Biochemist: The target is creatininase from Thermofilaceae: MASRRLAELTYVEVGKLLSEGIDTVIFPIGTIEPHGPHLPLGTDNYIPELIAEKLAVKINALILPTLNYGVTNSLHGYPGSIRVRPESLENIVYDVLESIAFHGIRIALILNGHGGNTLALDNAARRAWLDHRLATLLIDWWTLARDRGLTKKYLGKEGGHAATDETALIELFRPNIVKKSQYSSDAIFTASAGVRAYPLPGTIINYSETEGEVVFSPEKAEEYLEALVEEIRQIYLKLRQTLSLVDIPSRKA

The starting minibinder is: MTLRELLIAFFEELREEPNPFFFYDDEIDYVLRYLREGGDPDDVLDQIRENMITDEFREFEREHR

Folding the sequences together gives this model.
Amino acid sequence: MASRRLAELTYVEVGKLLSEGIDTVIFPIGTIEPHGPHLPLGTDNYIPELIAEKLAVKINALILPTLNYGVTNSLHGYPGSIRVRPESLENIVYDVLESIAFHGIRIALILNGHGGNTLALDNAARRAWLDHRLATLLIDWWTLARDRGLTKKYLGKEGGHAATDETALIELFRPNIVKKSQYSSDAIFTASAGVRAYPLPGTIINYSETEGEVVFSPEKAEEYLEALVEEIRQIYLKLRQTLSLVDIPSRKA
Amino acid sequence: MTLRELLIAFFEELREEPNPFFFYDDEIDYVLRYLREGGDPDDVLDQIRENMITDEFREFEREHR
């Protein structure tokens, strides 16, 4: 296989892979949004791309081009933010899912990098299942990592926006785009009961009072990524197993 | 009141409040549509936490039981 990235293949190569039984895609989706002074605006795109590269070989999937625009809200006032409305995101994602289902893909793993996208992605995923029997798996990677205790276990942290978890993963993706010299703890806003601010007085957002400052180059960052990829692989295998047990006739073409 | 009904009431009140910076009107409308069309209320609770209005929702919940 010359590449797992769909956009790097010719249509002849894709046709051959489909005829040989490839039936799964990974769809990375993020947004353009501030991530502290130390991380690039594209952070939410790069993390799903990093995870997708590690995951694709393990589940024999093709990787769709990353959708780099999503629903940005509370940080939209900072320079460089780009906001897509939730209806627009739902519709473009649904259209992509419909297209891949048309060509015989049976499973789409939506790797989400940004929490503002979740509702729109869930609606698009559910519509694709109902309309086209495309099985869908929607992963908010940071929520899964926290739920499985990985962020605490490997990083000693709770995670947050532009916090240690995201910073560690961008360091693995491309260390040169992490601007450590631009980091300032003055950019941290800690979510607190009884406090609202307009605009947000920080672009690093801590959701726990114990999160503290960003830790750069944590010793177990690679193990963190590998553990997260393995959790996603296990969920994928469970979905795939379930499909062999489901006997529901298609309601649409 | 079910959680879905309570969340709908909460977001309808947010729609009427002068606090659009964390939720644009089109986002509030989208959350309401999501809930009314059978979307999972727990996903909406995650949005509440991410937008730092958990305490406001818990107070609303307590007052509306």

Structural biologist: Every structure and outcome here is a model's prediction, untested by experiment.

Biochemist: Would changing the binder's glutamate 50 to arginine hurt binding?

Structural biologist: No, likely no real effect, so it isn't kept. In helix 3, either side chain rests against the target's Gly115, suggesting that charge matters little here.

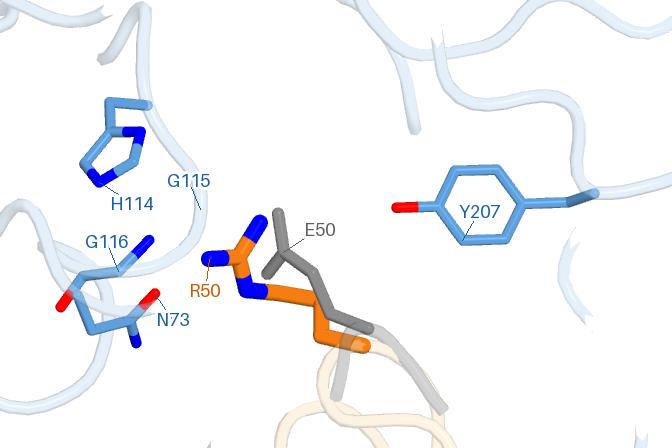
Glutamate 50 to arginine near Gly115 and Tyr207, with the old side chain gray, the new one orange and target residues blue. Throughout, dashed lines are the polar contacts of just the one model drawn; the text counts only contacts that most of the models share.

Biochemist: Does valine 44 to tyrosine make a stronger or weaker binder?

Structural biologist: Much weaker, the prediction says. Val44, in helix 3, only grazes the target's Leu119, and with tyrosine the model cannot place the binder reliably. The ring may be too bulky.

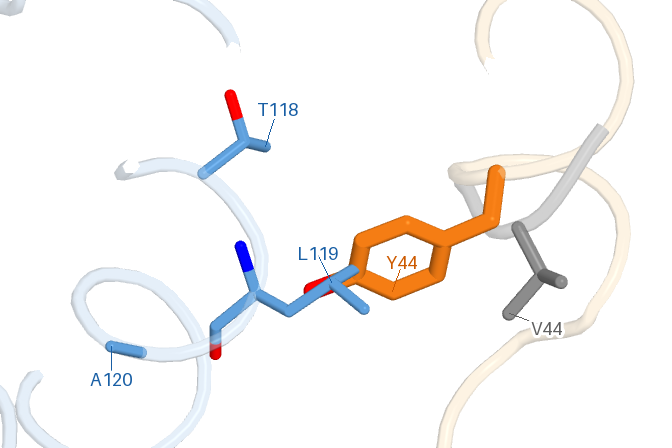
Valine 44 to tyrosine, overlaid on the earlier pose, near the target's Thr118 and Leu119.

Biochemist: Which way does affinity move with glutamate 27 to tyrosine?

Structural biologist: Upward, in the model, making this the best design so far. In helix 2, glutamate hydrogen-bonds to the target's Asn73 and touches Pro86. Tyrosine instead lies against Val71 and Asn73, and that packing may outweigh the lost bond.

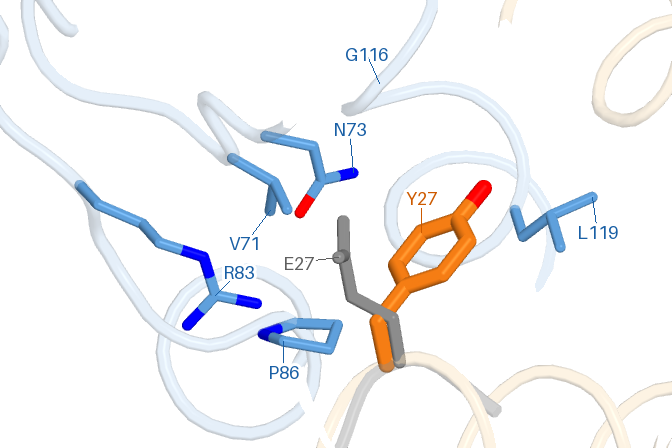
Glutamate 27 to tyrosine beside the target's Val71, Asn73 and Pro86.

Biochemist: What does tyrosine 30 to arginine do to binding?

Structural biologist: Decline, and a steep one is predicted. Tyr30, in helix 2, nestles among the target's Pro86, Glu87, Leu119 and Ala120 and hydrogen-bonds to Glu90 and Asn123. Arginine yields no dependable complex, probably because a flexible, charged chain cannot replace that ring.

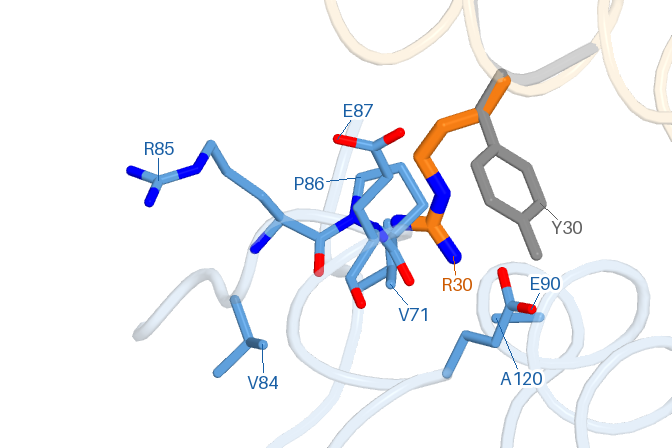
Tyrosine 30 to arginine, overlaid on the earlier pose, near the target's Pro86, Glu90 and Ala120.

Biochemist: Is the target held less tightly after tyrosine 24 to histidine?

Structural biologist: No, about equally tightly by prediction, and tyrosine stays. This loop residue loses its hydrogen bond and packing with the target's His76 but still leans on Arg83, so the His76 contact seems dispensable.

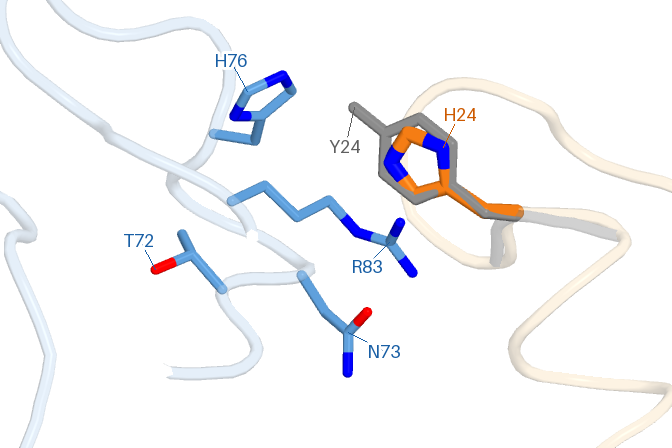
Tyrosine 24 to histidine near the target's His76 and Arg83.

Biochemist: Would tyrosine 34 to lysine, together with arginine 49 to valine, hurt?

Structural biologist: Yes, it's predicted to hurt badly. Tyr34, in helix 2, covers the target's Leu119 and Asn123 and hydrogen-bonds to Asp122, while Arg49, in helix 3, touches Tyr207. The candidate has no convincing placement, and either change could be responsible.

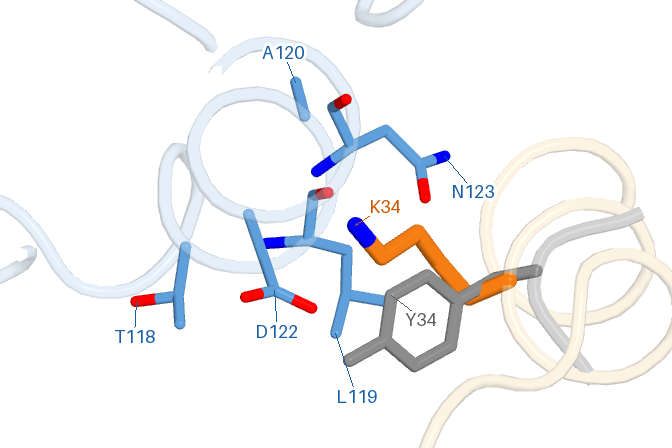
Tyrosine 34 to lysine, overlaid on the earlier pose, near the target's Leu119, Asp122 and Asn123.

Biochemist: Stronger or weaker with aspartate 26 to tyrosine?

Structural biologist: Far weaker, as modelled. Asp26, in helix 2, forms a salt bridge with the target's Arg83 and sits against Arg85. Tyrosine leaves the binding arrangement uncertain, plausibly because it removes a negative charge beside those arginines.

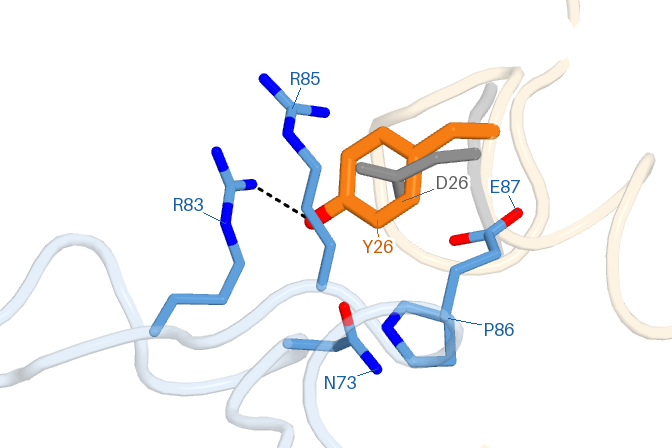
Aspartate 26 to tyrosine near the target's Arg83 and Arg85.

Biochemist: Where does affinity go with tyrosine 27 to aspartate?

Structural biologist: Nowhere much, by prediction, so Tyr27 remains. Aspartate gives up packing against the target's Val71 but hydrogen-bonds to Asn73 and pairs with Arg83, while the binder's Asp26 loses that salt bridge. A ring and a short acid seem to be comparable solutions.

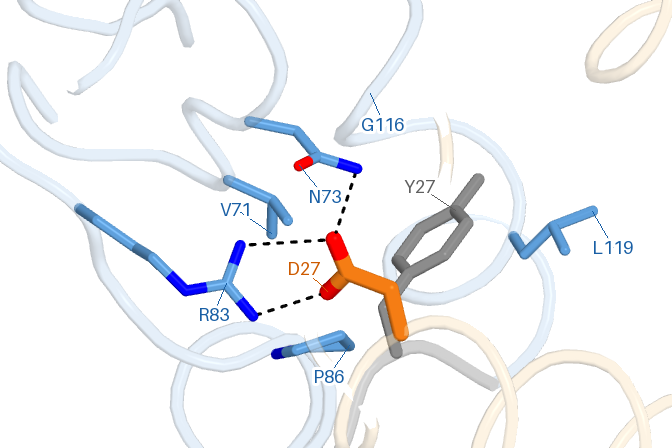
Tyrosine 27 to aspartate among the target's Val71, Asn73 and Arg83.

Biochemist: How would you sum up asparagine 51 to threonine?

Structural biologist: A predicted decline. Asn51, in helix 3, just brushes the target's Asn73 and Ser74, and threonine makes no consistent contact. So small a loss hardly explains the result, though the binder's Glu56 also loses its packing against the target's Arg196.

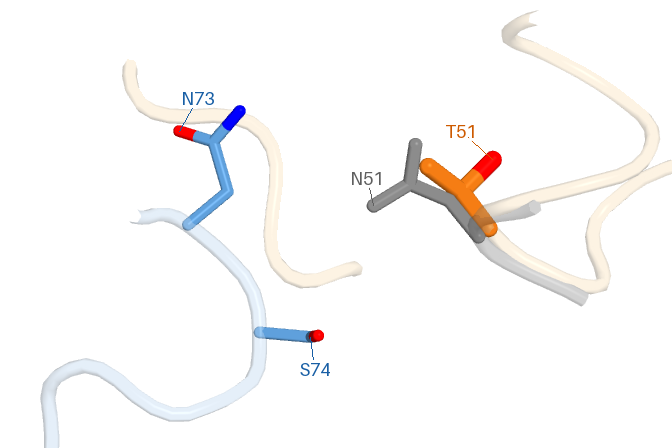
Asparagine 51 to threonine near the target's Asn73 and Ser74.

Biochemist: Does the grip loosen with valine 31 to isoleucine plus glutamate 56 to isoleucine?

Structural biologist: No, it's predicted to tighten, and this becomes the best design so far. Position 31, in helix 2, skims the target's Leu119 either way. In helix 4, Ile56 still lies against Arg196 but forfeits glutamate's salt bridge. The binder's Tyr27 also gains contact with the target's Pro86. Better nonpolar packing may contribute, but neither change can be credited alone.

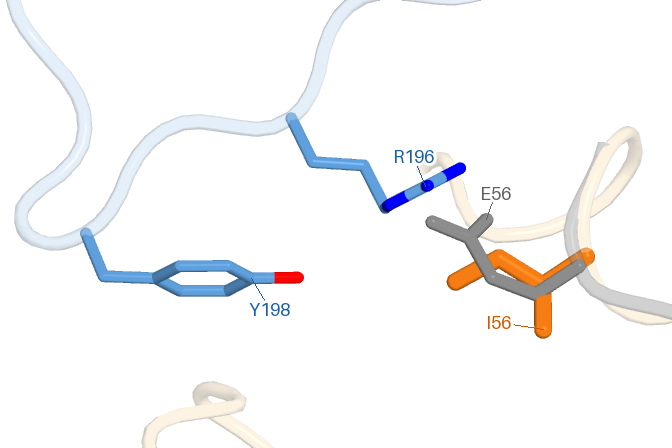
Glutamate 56 to isoleucine near the target's Arg196 and Tyr198.

Biochemist: Would aspartate 26 to valine hurt?

Structural biologist: Yes, a large loss is predicted. Aspartate here pairs with the target's Arg83 and Arg85, whereas valine only rests on Pro86, and the binder's Tyr24 lets go of the target's His76. With both a large and a small uncharged replacement faring poorly, the charge looks important.

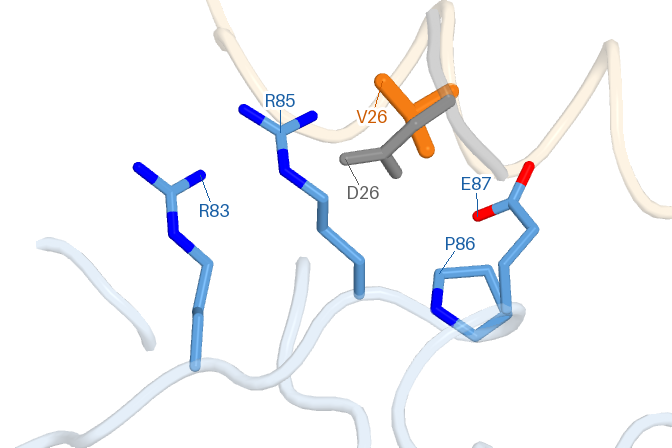
Aspartate 26 to valine near the target's Arg83, Arg85 and Pro86.

Biochemist: Is the binder stronger or weaker with tyrosine 27 to aspartate and arginine 33 to glutamine?

Structural biologist: Weaker, in the model. Asp27 trades packing on the target's Val71 and Pro86 for a salt bridge with Arg83. In helix 2, Gln33 loses arginine's bridge to the target's Glu90 and finds no lasting partner. Asp27 alone is neutral in the earlier candidate, which points toward position 33, but the background differs, so that remains an inference.

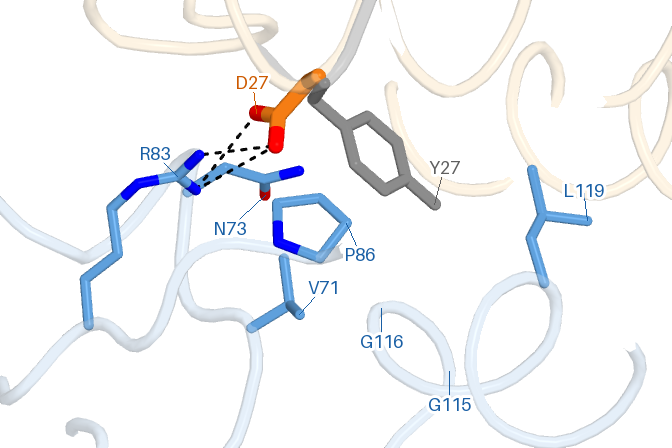
Tyrosine 27 to aspartate near the target's Val71, Arg83 and Pro86.

Biochemist: In which direction does aspartate 43 to leucine take affinity?

Structural biologist: Sharply upward, by prediction, giving a new best design so far. Asp43, in helix 3, sits close to the target's Asp122, like charge against like. Leucine packs against Thr118 and Asp122, and the binder's Val44 settles onto the target's Leu119. Relieved repulsion and added packing probably both help.

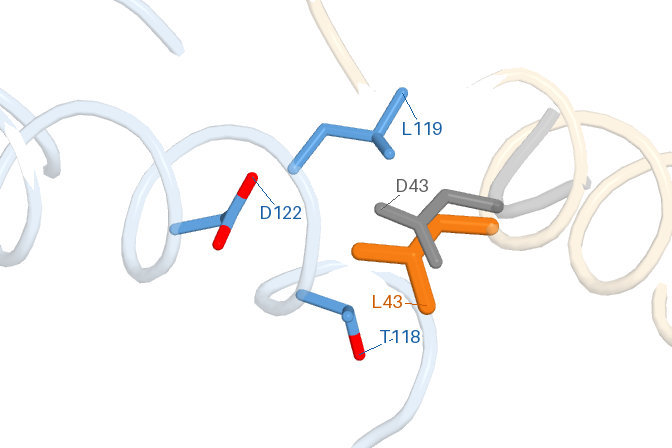
Aspartate 43 to leucine beside the target's Thr118, Leu119 and Asp122.

Biochemist: And a verdict on leucine 43 to isoleucine?

Structural biologist: Decline, as computed, so leucine stays. Isoleucine keeps the contacts with the target's Thr118 and Asp122 and adds Leu119, but the binder's Val44 loses Leu119 and its Asp55 loses Ala193. Branching closer to the backbone may suit this helix or its fit less well.

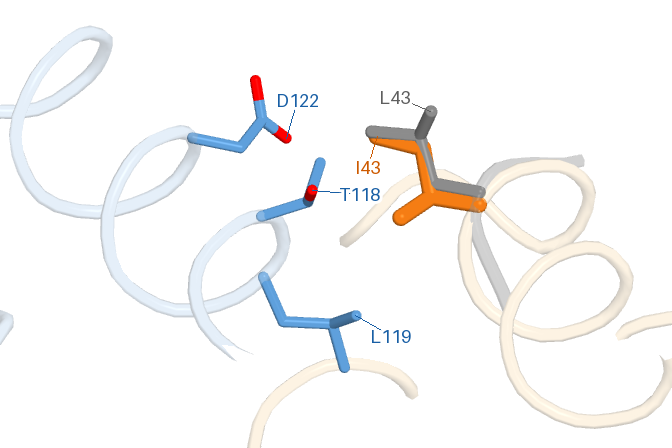
Leucine 43 to isoleucine beside the target's Thr118, Leu119 and Asp122.

Biochemist: Is the target bound less tightly after phenylalanine 22 to tryptophan and isoleucine 31 to tryptophan?

Structural biologist: Yes, much less tightly, the model says. In the loop, Trp22 retains the target's Ser74 and Tyr198 but loses Leu200. Trp31 presses on Leu119, which isoleucine hardly reaches. Meanwhile the binder's Val44 loses Leu119, and its Glu50 loses hydrogen bonds to the target's Trp142 and Tyr207. Extra bulk may shift the binder, though either ring could be the cause.

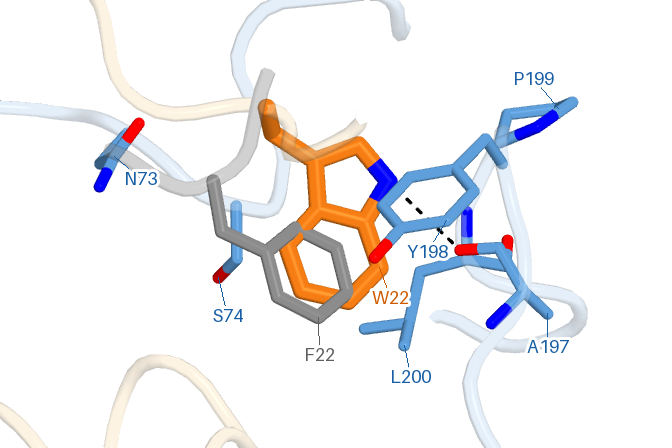
Phenylalanine 22 to tryptophan near the target's Ser74, Tyr198 and Leu200.

Biochemist: Which design comes out best overall?

Structural biologist: The one carrying Tyr27, Ile31, Leu43 and Ile56, predicted to bind far better than the start, with a confidently modelled interface: MTLRELLIAFFEELREEPNPFFFYDDYIDYILRYLREGGDPDLVLDQIRENMITDIFREFEREHR

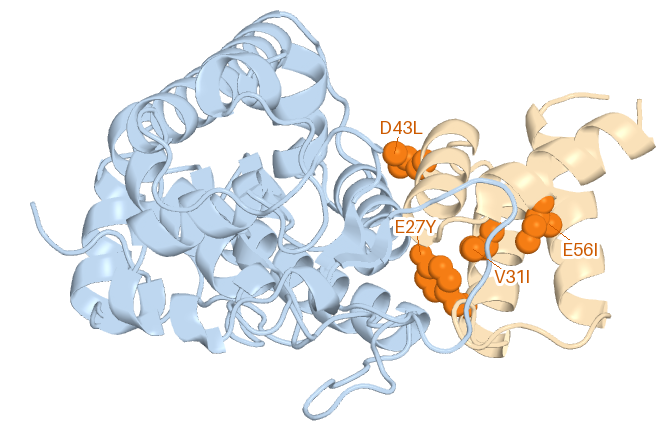
The final complex, with the target pale blue, the binder pale orange and side chains that differ from the start as orange spheres.

Biochemist: What does this target want from a binder?

Structural biologist: The predictions favor an acid at binder position 26, facing the target's Arg83 and Arg85, and a tyrosine at 30, combining packing with hydrogen bonds to Glu90 and Asn123. Near the target's Asp122, position 43 does best with leucine, ahead of aspartate or isoleucine. Position 27 takes tyrosine or aspartate, isoleucines at 31 and 56 help as a pair, and 24 and 50 tolerate the changes tried.

Binder residues Phe22, Arg33, Tyr34 and Arg49 look worth keeping, though each is changed only in combination, and so does Asn51, for less clear reasons. The predictions argue against uncharged residues at 26, arginine at 30, like charges face to face, and bulky rings at 44 or at 22 and 31 together.